Nanobody substitutions against a Variovorax Cro/CI family transcriptional regulator

The surface this nanobody covered was a largely hydrophobic, mostly helical patch on a Cro/CI family transcriptional regulator from Variovorax. All structures and binding effects here were computed, not measured, and may be mistaken.

Target sequence: MKKSRALELLGGSVGAAAKSIGRISSAAISQWPEDLPPRIEDRVLAALARKYLPPEMLGDGVGAPGAGARDGSGAHA

Starting nanobody: QVQLQESGGGLVQAGGSLRLSCAASGSFFNALSQGWYRQAPGKQRELVAAILYNGSKWYANSVKGRFTISRDNAANTVYLQMNSLKPEDTAVYYCNVIAIDDDGRVVEYWGQGTQVTVSS

Co-folded model of the target and the binder:
Amino acid sequence: MKKSRALELLGGSVGAAAKSIGRISSAAISQWPEDLPPRIEDRVLAALARKYLPPEMLGDGVGAPGAGARDGSGAHA
Amino acid sequence: QVQLQESGGGLVQAGGSLRLSCAASGSFFNALSQGWYRQAPGKQRELVAAILYNGSKWYANSVKGRFTISRDNAANTVYLQMNSLKPEDTAVYYCNVIAIDDDGRVVEYWGQGTQVTVSS
């Protein structure tokens, strides 16, 4: 997934995307490569799942902000 | 445009088994979820089972231990194995996919439904 596409889906800015993903800063998102590596793509997909999927489908691994990746990057958790 | 086609429904005696299939006529661009809903006459459509982008599976309490969802991503096909069927499982079963389409939009797709009838 391209970074530009992920940002569009998550609200159109690094700030909106940081809020949707959780436990990550907009500054950290600004440093992402344009071709998202698998770990970053998983966090984007988890945020999209929270936004678009029925809540009952979501388990503990997907339903919380910052879920979908084991990212301890110092995001504001 | 993706189209979904369910198959494998029919009439079965209580305690029997059926396997539903949902074949996609096109490729999904990053499917977020693939799943099954059912609707009995006079009832609201309910989620039965889902498999998410990360392989996580969800089941309604009424079907846990009896139904198993699986998928073949190479075939763009999702399966629902239904064992130990009960008359209460009688419904039209619908395939559902929520995916990112070729234009990068999140879109929901529905099949036309397949009837499952469980006789006592």

Numbering is sequential along each chain, with no antibody scheme. At the start, binder Leu32 and Ser33 in CDR1, Leu52 in CDR2 and Ile98 in CDR3 surrounded target Leu53, while CDR2 and framework Leu47 covered target Met57. Binder Tyr53 lay along target Leu45, Ala46 and Ala49, and binder Val106 met target Tyr52. Every substitution below was in the binder.

Ile98→Thr in CDR3 appeared inconsequential for predicted binding. Both side chains rested against target Leu53, so a smaller β-branched residue seemed sufficient. Ile98 stayed.

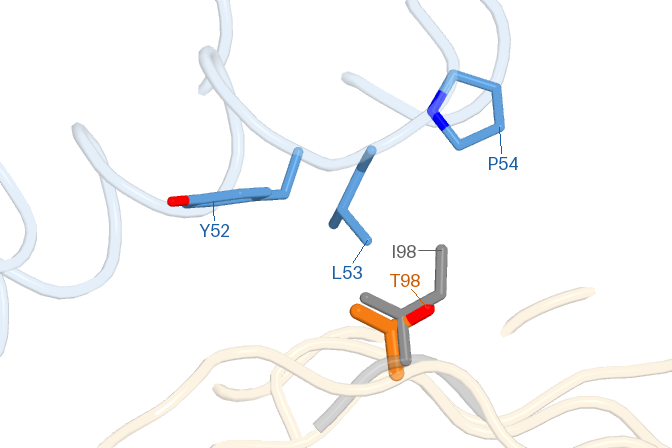
Ile98→Thr near target Tyr52, Leu53 and Pro54, with the old side chain gray, the new one orange and target residues blue. Throughout, dashed lines are the polar contacts of just the one model drawn; the text follows the consensus of the predictions, so the two can differ.

After Leu32→Gly in CDR1, predicted affinity was much lower. Leucine had nestled against target Leu48 and Leu53, and with glycine the binder could not be placed reliably. Removing the side chain probably emptied a central hydrophobic contact.

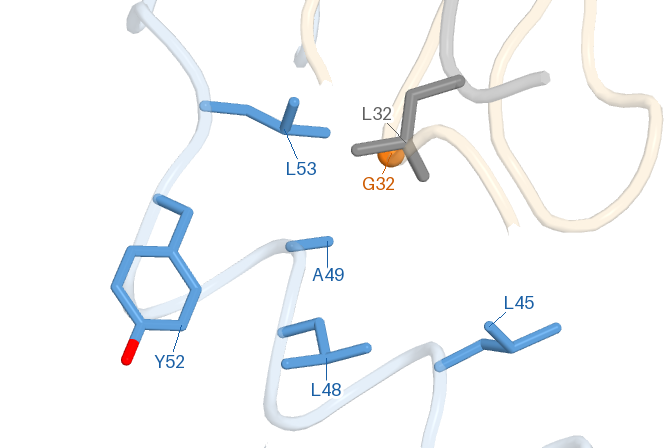
Leu32→Gly beside target Leu48 and Leu53.

Versus the starting design, Leu52→Glu in CDR2 was predicted to bind worse. Glutamate kept the contact with target Met57 and formed a salt bridge to target Arg70, but the binder shifted, and both this position and binder Leu32 lost target Leu53. The ion pair apparently did not repay the lost hydrophobic packing.

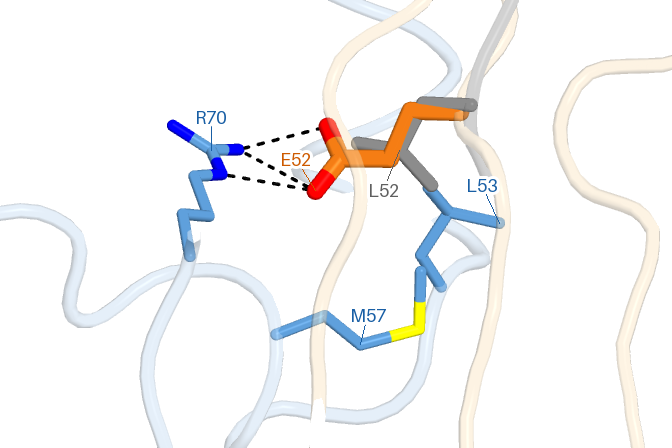
Leu52→Glu with target Leu53, Met57 and Arg70, the old binder laid onto the new pose.

The Phe29→Tyr form, changed in CDR1, performed better in the model than the starting design. Phenylalanine had made no stable contact, whereas tyrosine lay against target Met1 and hydrogen-bonded to its backbone. The added hydroxyl plausibly gave the ring an anchor. This became the best design so far.

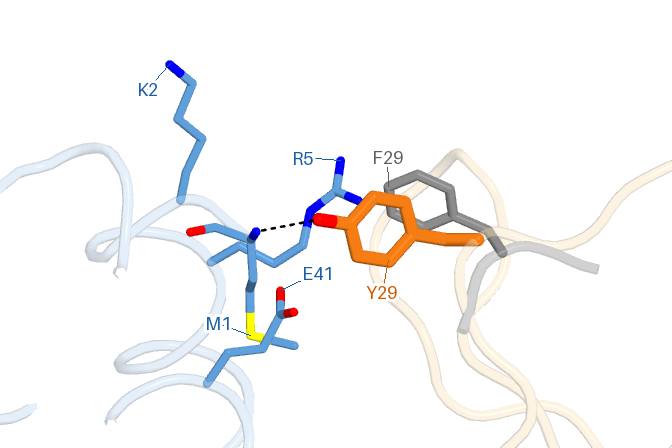
Phe29→Tyr near target Met1, Lys2 and Arg5.

Computationally, the variant carrying Leu32→Phe, Leu52→Glu and Ile100→Val bound very unfavorably compared with the best design so far. No reliable pose remained. The original residues had touched target Leu48 and Leu53, Met57 and Val62, and Leu9, respectively. Glu52 had already hurt alone, but the share of each substitution here could not be separated.

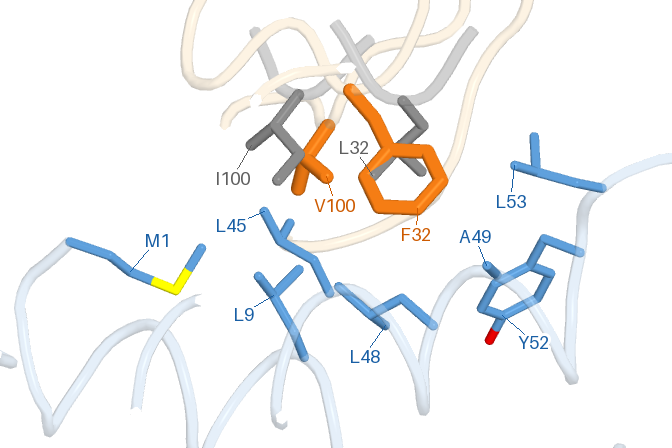
Leu32→Phe and Ile100→Val near target Leu9, Leu48 and Leu53.

In a word, the prediction for Gly104→Ser in CDR3 was better. Glycine had only grazed target Arg5 and Leu9, while serine hydrogen-bonded to Arg5 and sat against target Glu8 and Leu9. Binder Tyr29 and the backbone of binder Asp101 also engaged that arginine, suggesting that a small polar side chain helped seat this edge. Ser104 joined Tyr29 in the best design so far.

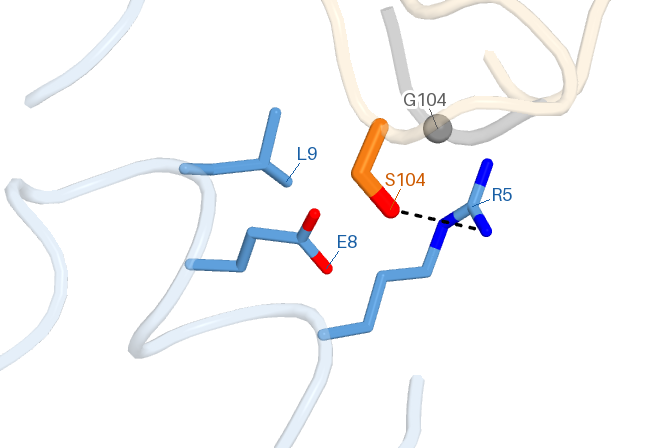
Gly104→Ser beside target Arg5, Glu8 and Leu9.

Ser56→Arg in CDR2 appeared to make no real difference to modelled binding. Serine had no lasting contact, and arginine brought its positive charge near target Arg70 without an evident penalty. Ser56 stayed.

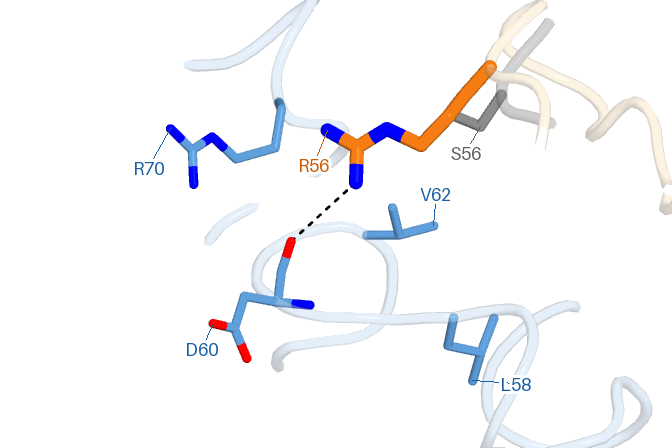
Ser56→Arg near target Asp60, Val62 and Arg70.

After Ser104→His, the expected affinity was lower. Histidine still hydrogen-bonded to target Arg5 and touched target Glu8, but it leaned on the arginine and lost target Leu9. The ring probably could not tuck against the helix as serine did.

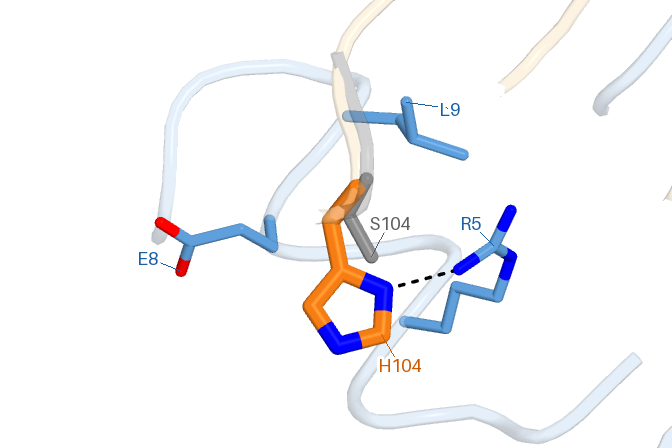
Ser104→His beside target Arg5, Glu8 and Leu9.

Versus the best design so far, Tyr53→Phe in CDR2 was predicted to bind about equally well. The ring kept target Leu45 and Ala46 and traded target Ala49 for Val62. The hydroxyl seemed dispensable, though removing it brought no gain, and Tyr53 stayed.

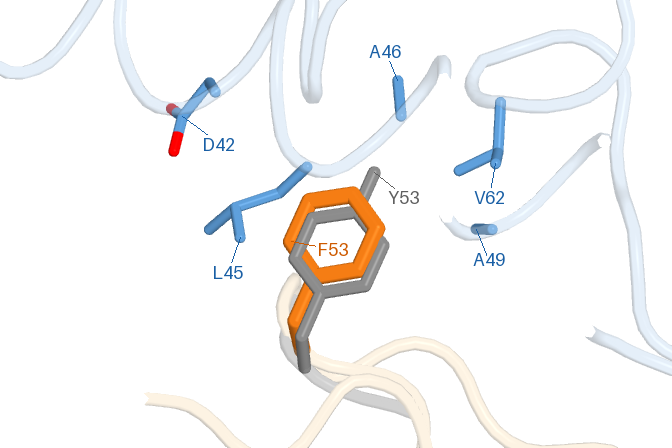
Tyr53→Phe with target Leu45, Ala46, Ala49 and Val62.

The Val106→Leu form, changed in CDR3, performed far worse in the model than the best design so far. Leucine still met target Tyr52, but binder Ser104 lost its packing against target Glu8 and Leu9. The longer side chain may have pushed the loop off that helix.

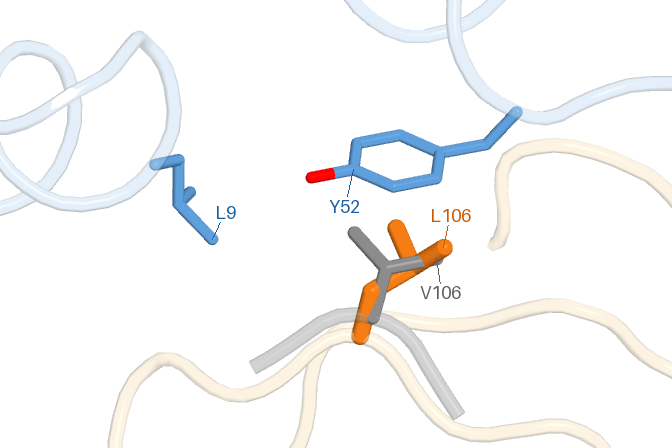
Val106→Leu near target Leu9 and Tyr52.

Computationally, the binder carrying Leu32→Met bound unfavorably compared with the best design so far. Methionine kept target Leu48 and Leu53 and reached target Ala49, which binder Tyr53 then lost. A flexible, unbranched chain apparently fitted less well and may have crowded its neighbor.

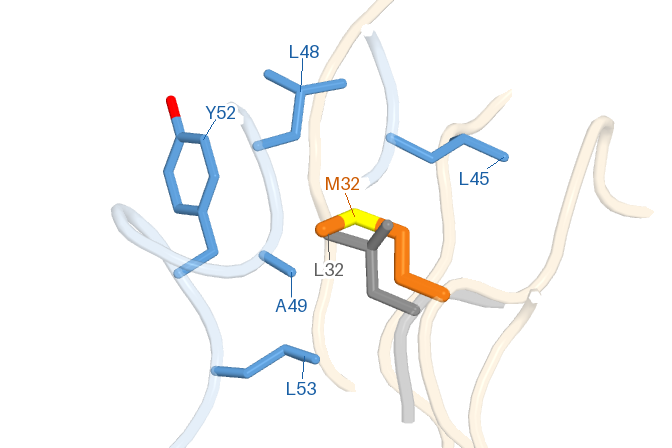
Leu32→Met with target Leu48, Ala49 and Leu53.

The one-word prediction for Asn30→Leu, Ser56→Arg and Ile98→Thr together was better. In CDR1, asparagine had only brushed target Glu41 and Leu45, whereas leucine settled against Leu45. Arg56 skimmed target Leu58, Asp60 and Gly61, Thr98 kept target Leu53, and the pose shifted. The last two substitutions had each been neutral earlier, making the new leucine contact a tempting explanation, but Leu30 was never tested alone. All three were carried into the best design so far.

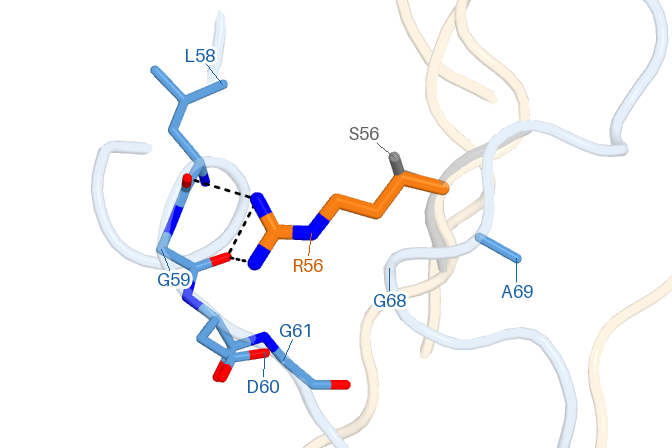
Ser56→Arg near target Leu58, Asp60 and Gly61, the old binder laid onto the new pose.

Lys57→Thr in CDR2 appeared immaterial to predicted binding. The pose moved, and lysine's faint contact with target Pro65 disappeared, suggesting it had contributed little. Lys57 stayed.

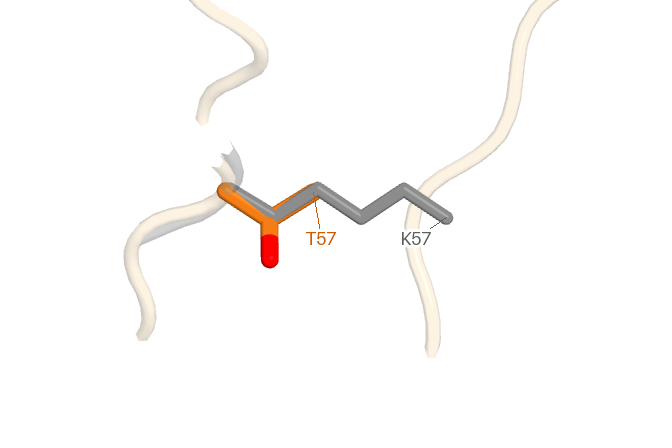
Lys57→Thr with the old binder laid onto the new pose and no target residue close enough to draw.

After Tyr59→Leu, also in CDR2, the computed affinity was about the same. The binder shifted, but neither residue held any consistent contact with the target. Tyr59 stayed.

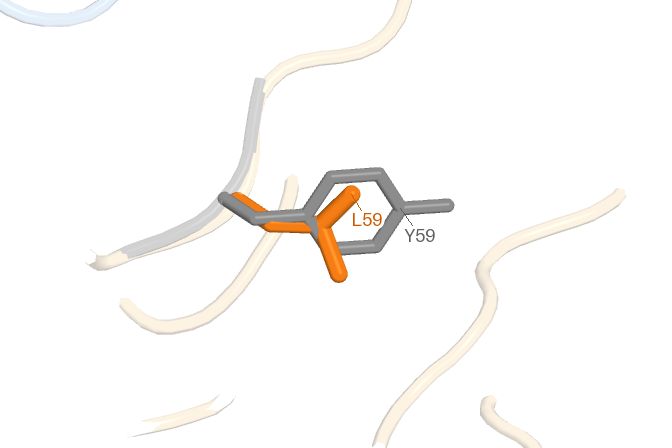
Tyr59→Leu with the old binder laid onto the new pose and no target residue within drawing range.

Versus the best design so far, Leu32→Tyr was predicted to bind much worse. Tyrosine kept target Leu48 and Leu53, added target Leu45 and Ala49, and hydrogen-bonded to the Leu45 backbone, but the pose shifted. Taken with glycine and methionine, this suggested a site suited to leucine's size and shape, where extra contacts could not make up for a poor fit.

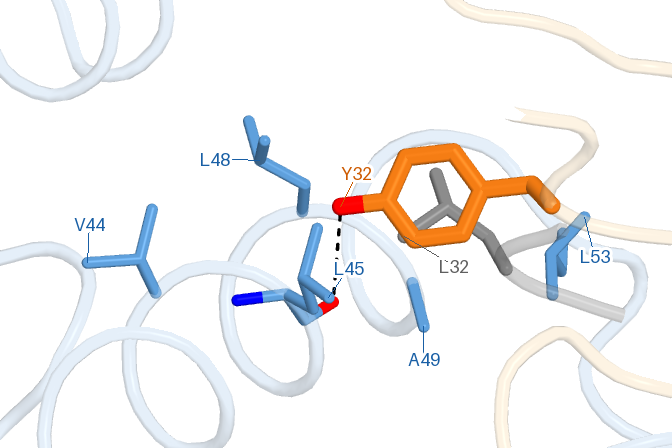
Leu32→Tyr among target Leu45, Leu48, Ala49 and Leu53.

The form with Leu30→Trp, Arg56→Tyr and Val106→Met performed far worse in the model than the best design so far. Trp30 spread beyond target Leu45 to Met1 and Glu41, Tyr56 lay along target Gly59 to Gly61 and hydrogen-bonded to the Asp60 backbone, and Met106 kept target Tyr52. The binder shifted and gained further contacts with that target loop, so the contacts did not explain the loss. The earlier Leu106 result made Met106 a suspect, but no more than that.

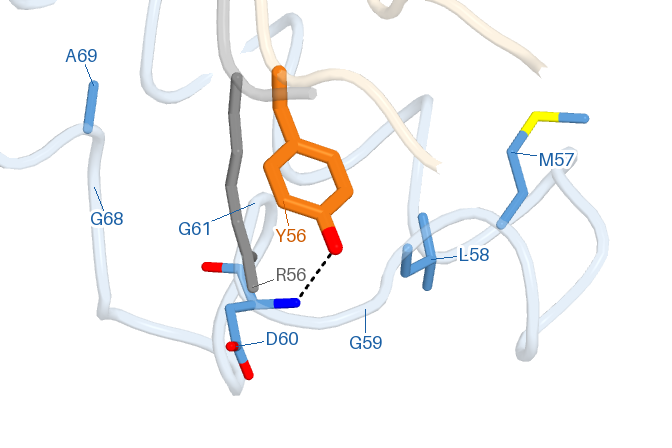
Arg56→Tyr beside target Gly59, Asp60 and Gly61.

Computationally, the binder carrying Trp58→Thr in CDR2 bound comparably to the best design so far. Tryptophan had covered target Glu56 and Met57 and hydrogen-bonded to the Glu56 backbone. Threonine touched Met57 and bonded to its backbone instead. In the shifted pose, binder Tyr37 reached target Met57, binder Leu47 reached target Glu56, and binder Tyr29 bonded to the target Met1 backbone, perhaps compensating for the missing ring. Trp58 stayed.

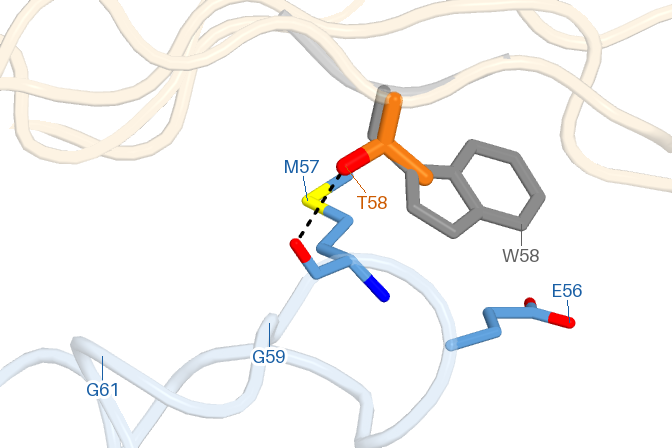
Trp58→Thr near target Glu56 and Met57.

Summed up briefly, the prediction for Tyr29→Val, Ala31→Ile and Tyr53→His was much worse. Val29 gave up target Met1 and Arg5, and position 31 in CDR1 had no stable contact before or after. His53 kept target Leu45 but lost target Ala49 and the hydrogen bond to the Ala46 backbone, and the pose shifted. Losing both tyrosines' contacts plausibly mattered, although no substitution was isolated.

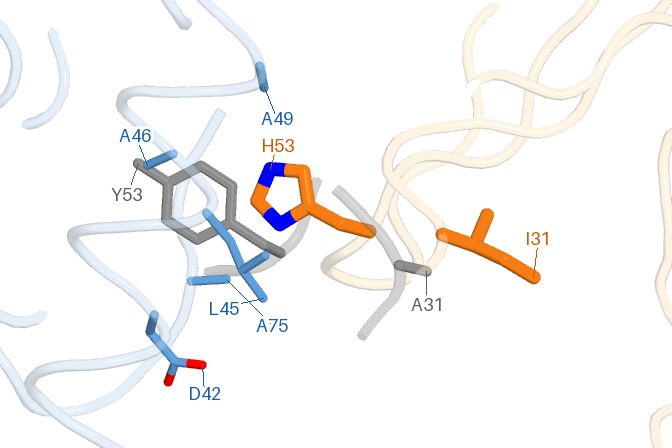
Tyr53→His and Ala31→Ile near target Leu45, Ala46 and Ala49.

Asp103→Tyr in CDR3 appeared inconsequential for predicted binding. Both residues only grazed target Glu8, so neither charge nor bulk seemed to count much here. Asp103 stayed.

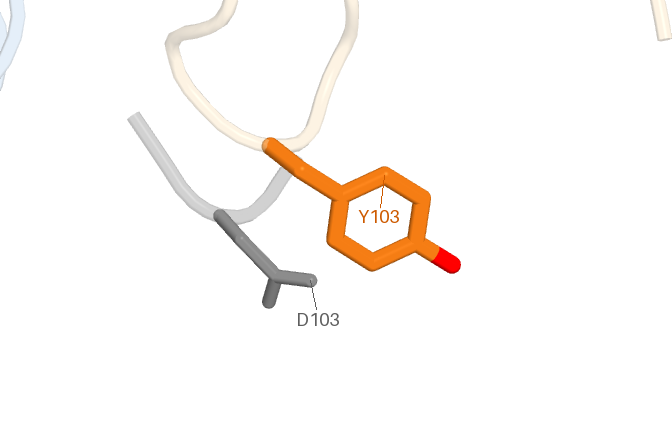
Asp103→Tyr, with no target residue close enough to draw.

The best design overall carried Phe29→Tyr, Asn30→Leu, Ser56→Arg, Ile98→Thr and Gly104→Ser. It was predicted to bind far better than the starting nanobody, with a confidently modelled interface.

Final nanobody: QVQLQESGGGLVQAGGSLRLSCAASGSFYLALSQGWYRQAPGKQRELVAAILYNGRKWYANSVKGRFTISRDNAANTVYLQMNSLKPEDTAVYYCNVTAIDDDSRVVEYWGQGTQVTVSS

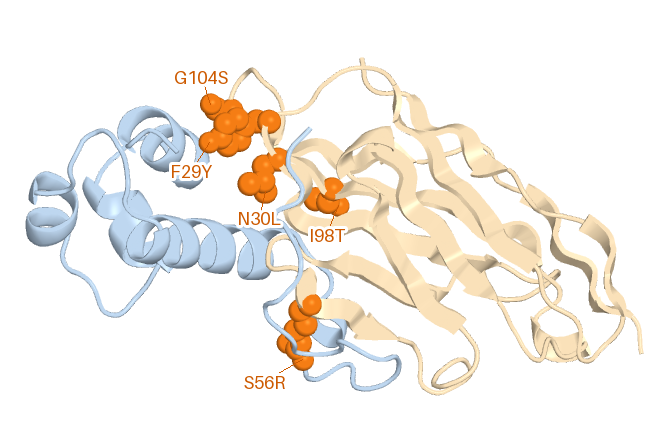
The whole final complex, with the target pale blue, the binder pale orange and side chains that differ from the start as orange spheres.

Overall, the predictions favored a closely fitted hydrophobic core: binder Leu32 against target Leu48 and Leu53, binder Leu52 on target Met57, and compact binder Val106 on target Tyr52. Along the target's Leu45 to Ala49 stretch, tyrosine or phenylalanine served at binder position 53, with Leu30 beside it as part of a successful combination. At the target's N-terminal end, they favored binder Tyr29 against Met1 and Arg5, and a small hydrogen-bonding serine at binder position 104 against Arg5, Glu8 and Leu9.

Binder positions 56 to 59, 98 and 103 tolerated the single substitutions tried. The predictions argued against removing or enlarging the side chain at binder position 32, putting glutamate at 52, or adding bulk at 104 or 106. New contacts were no guarantee of better predicted binding, especially when they displaced existing ones.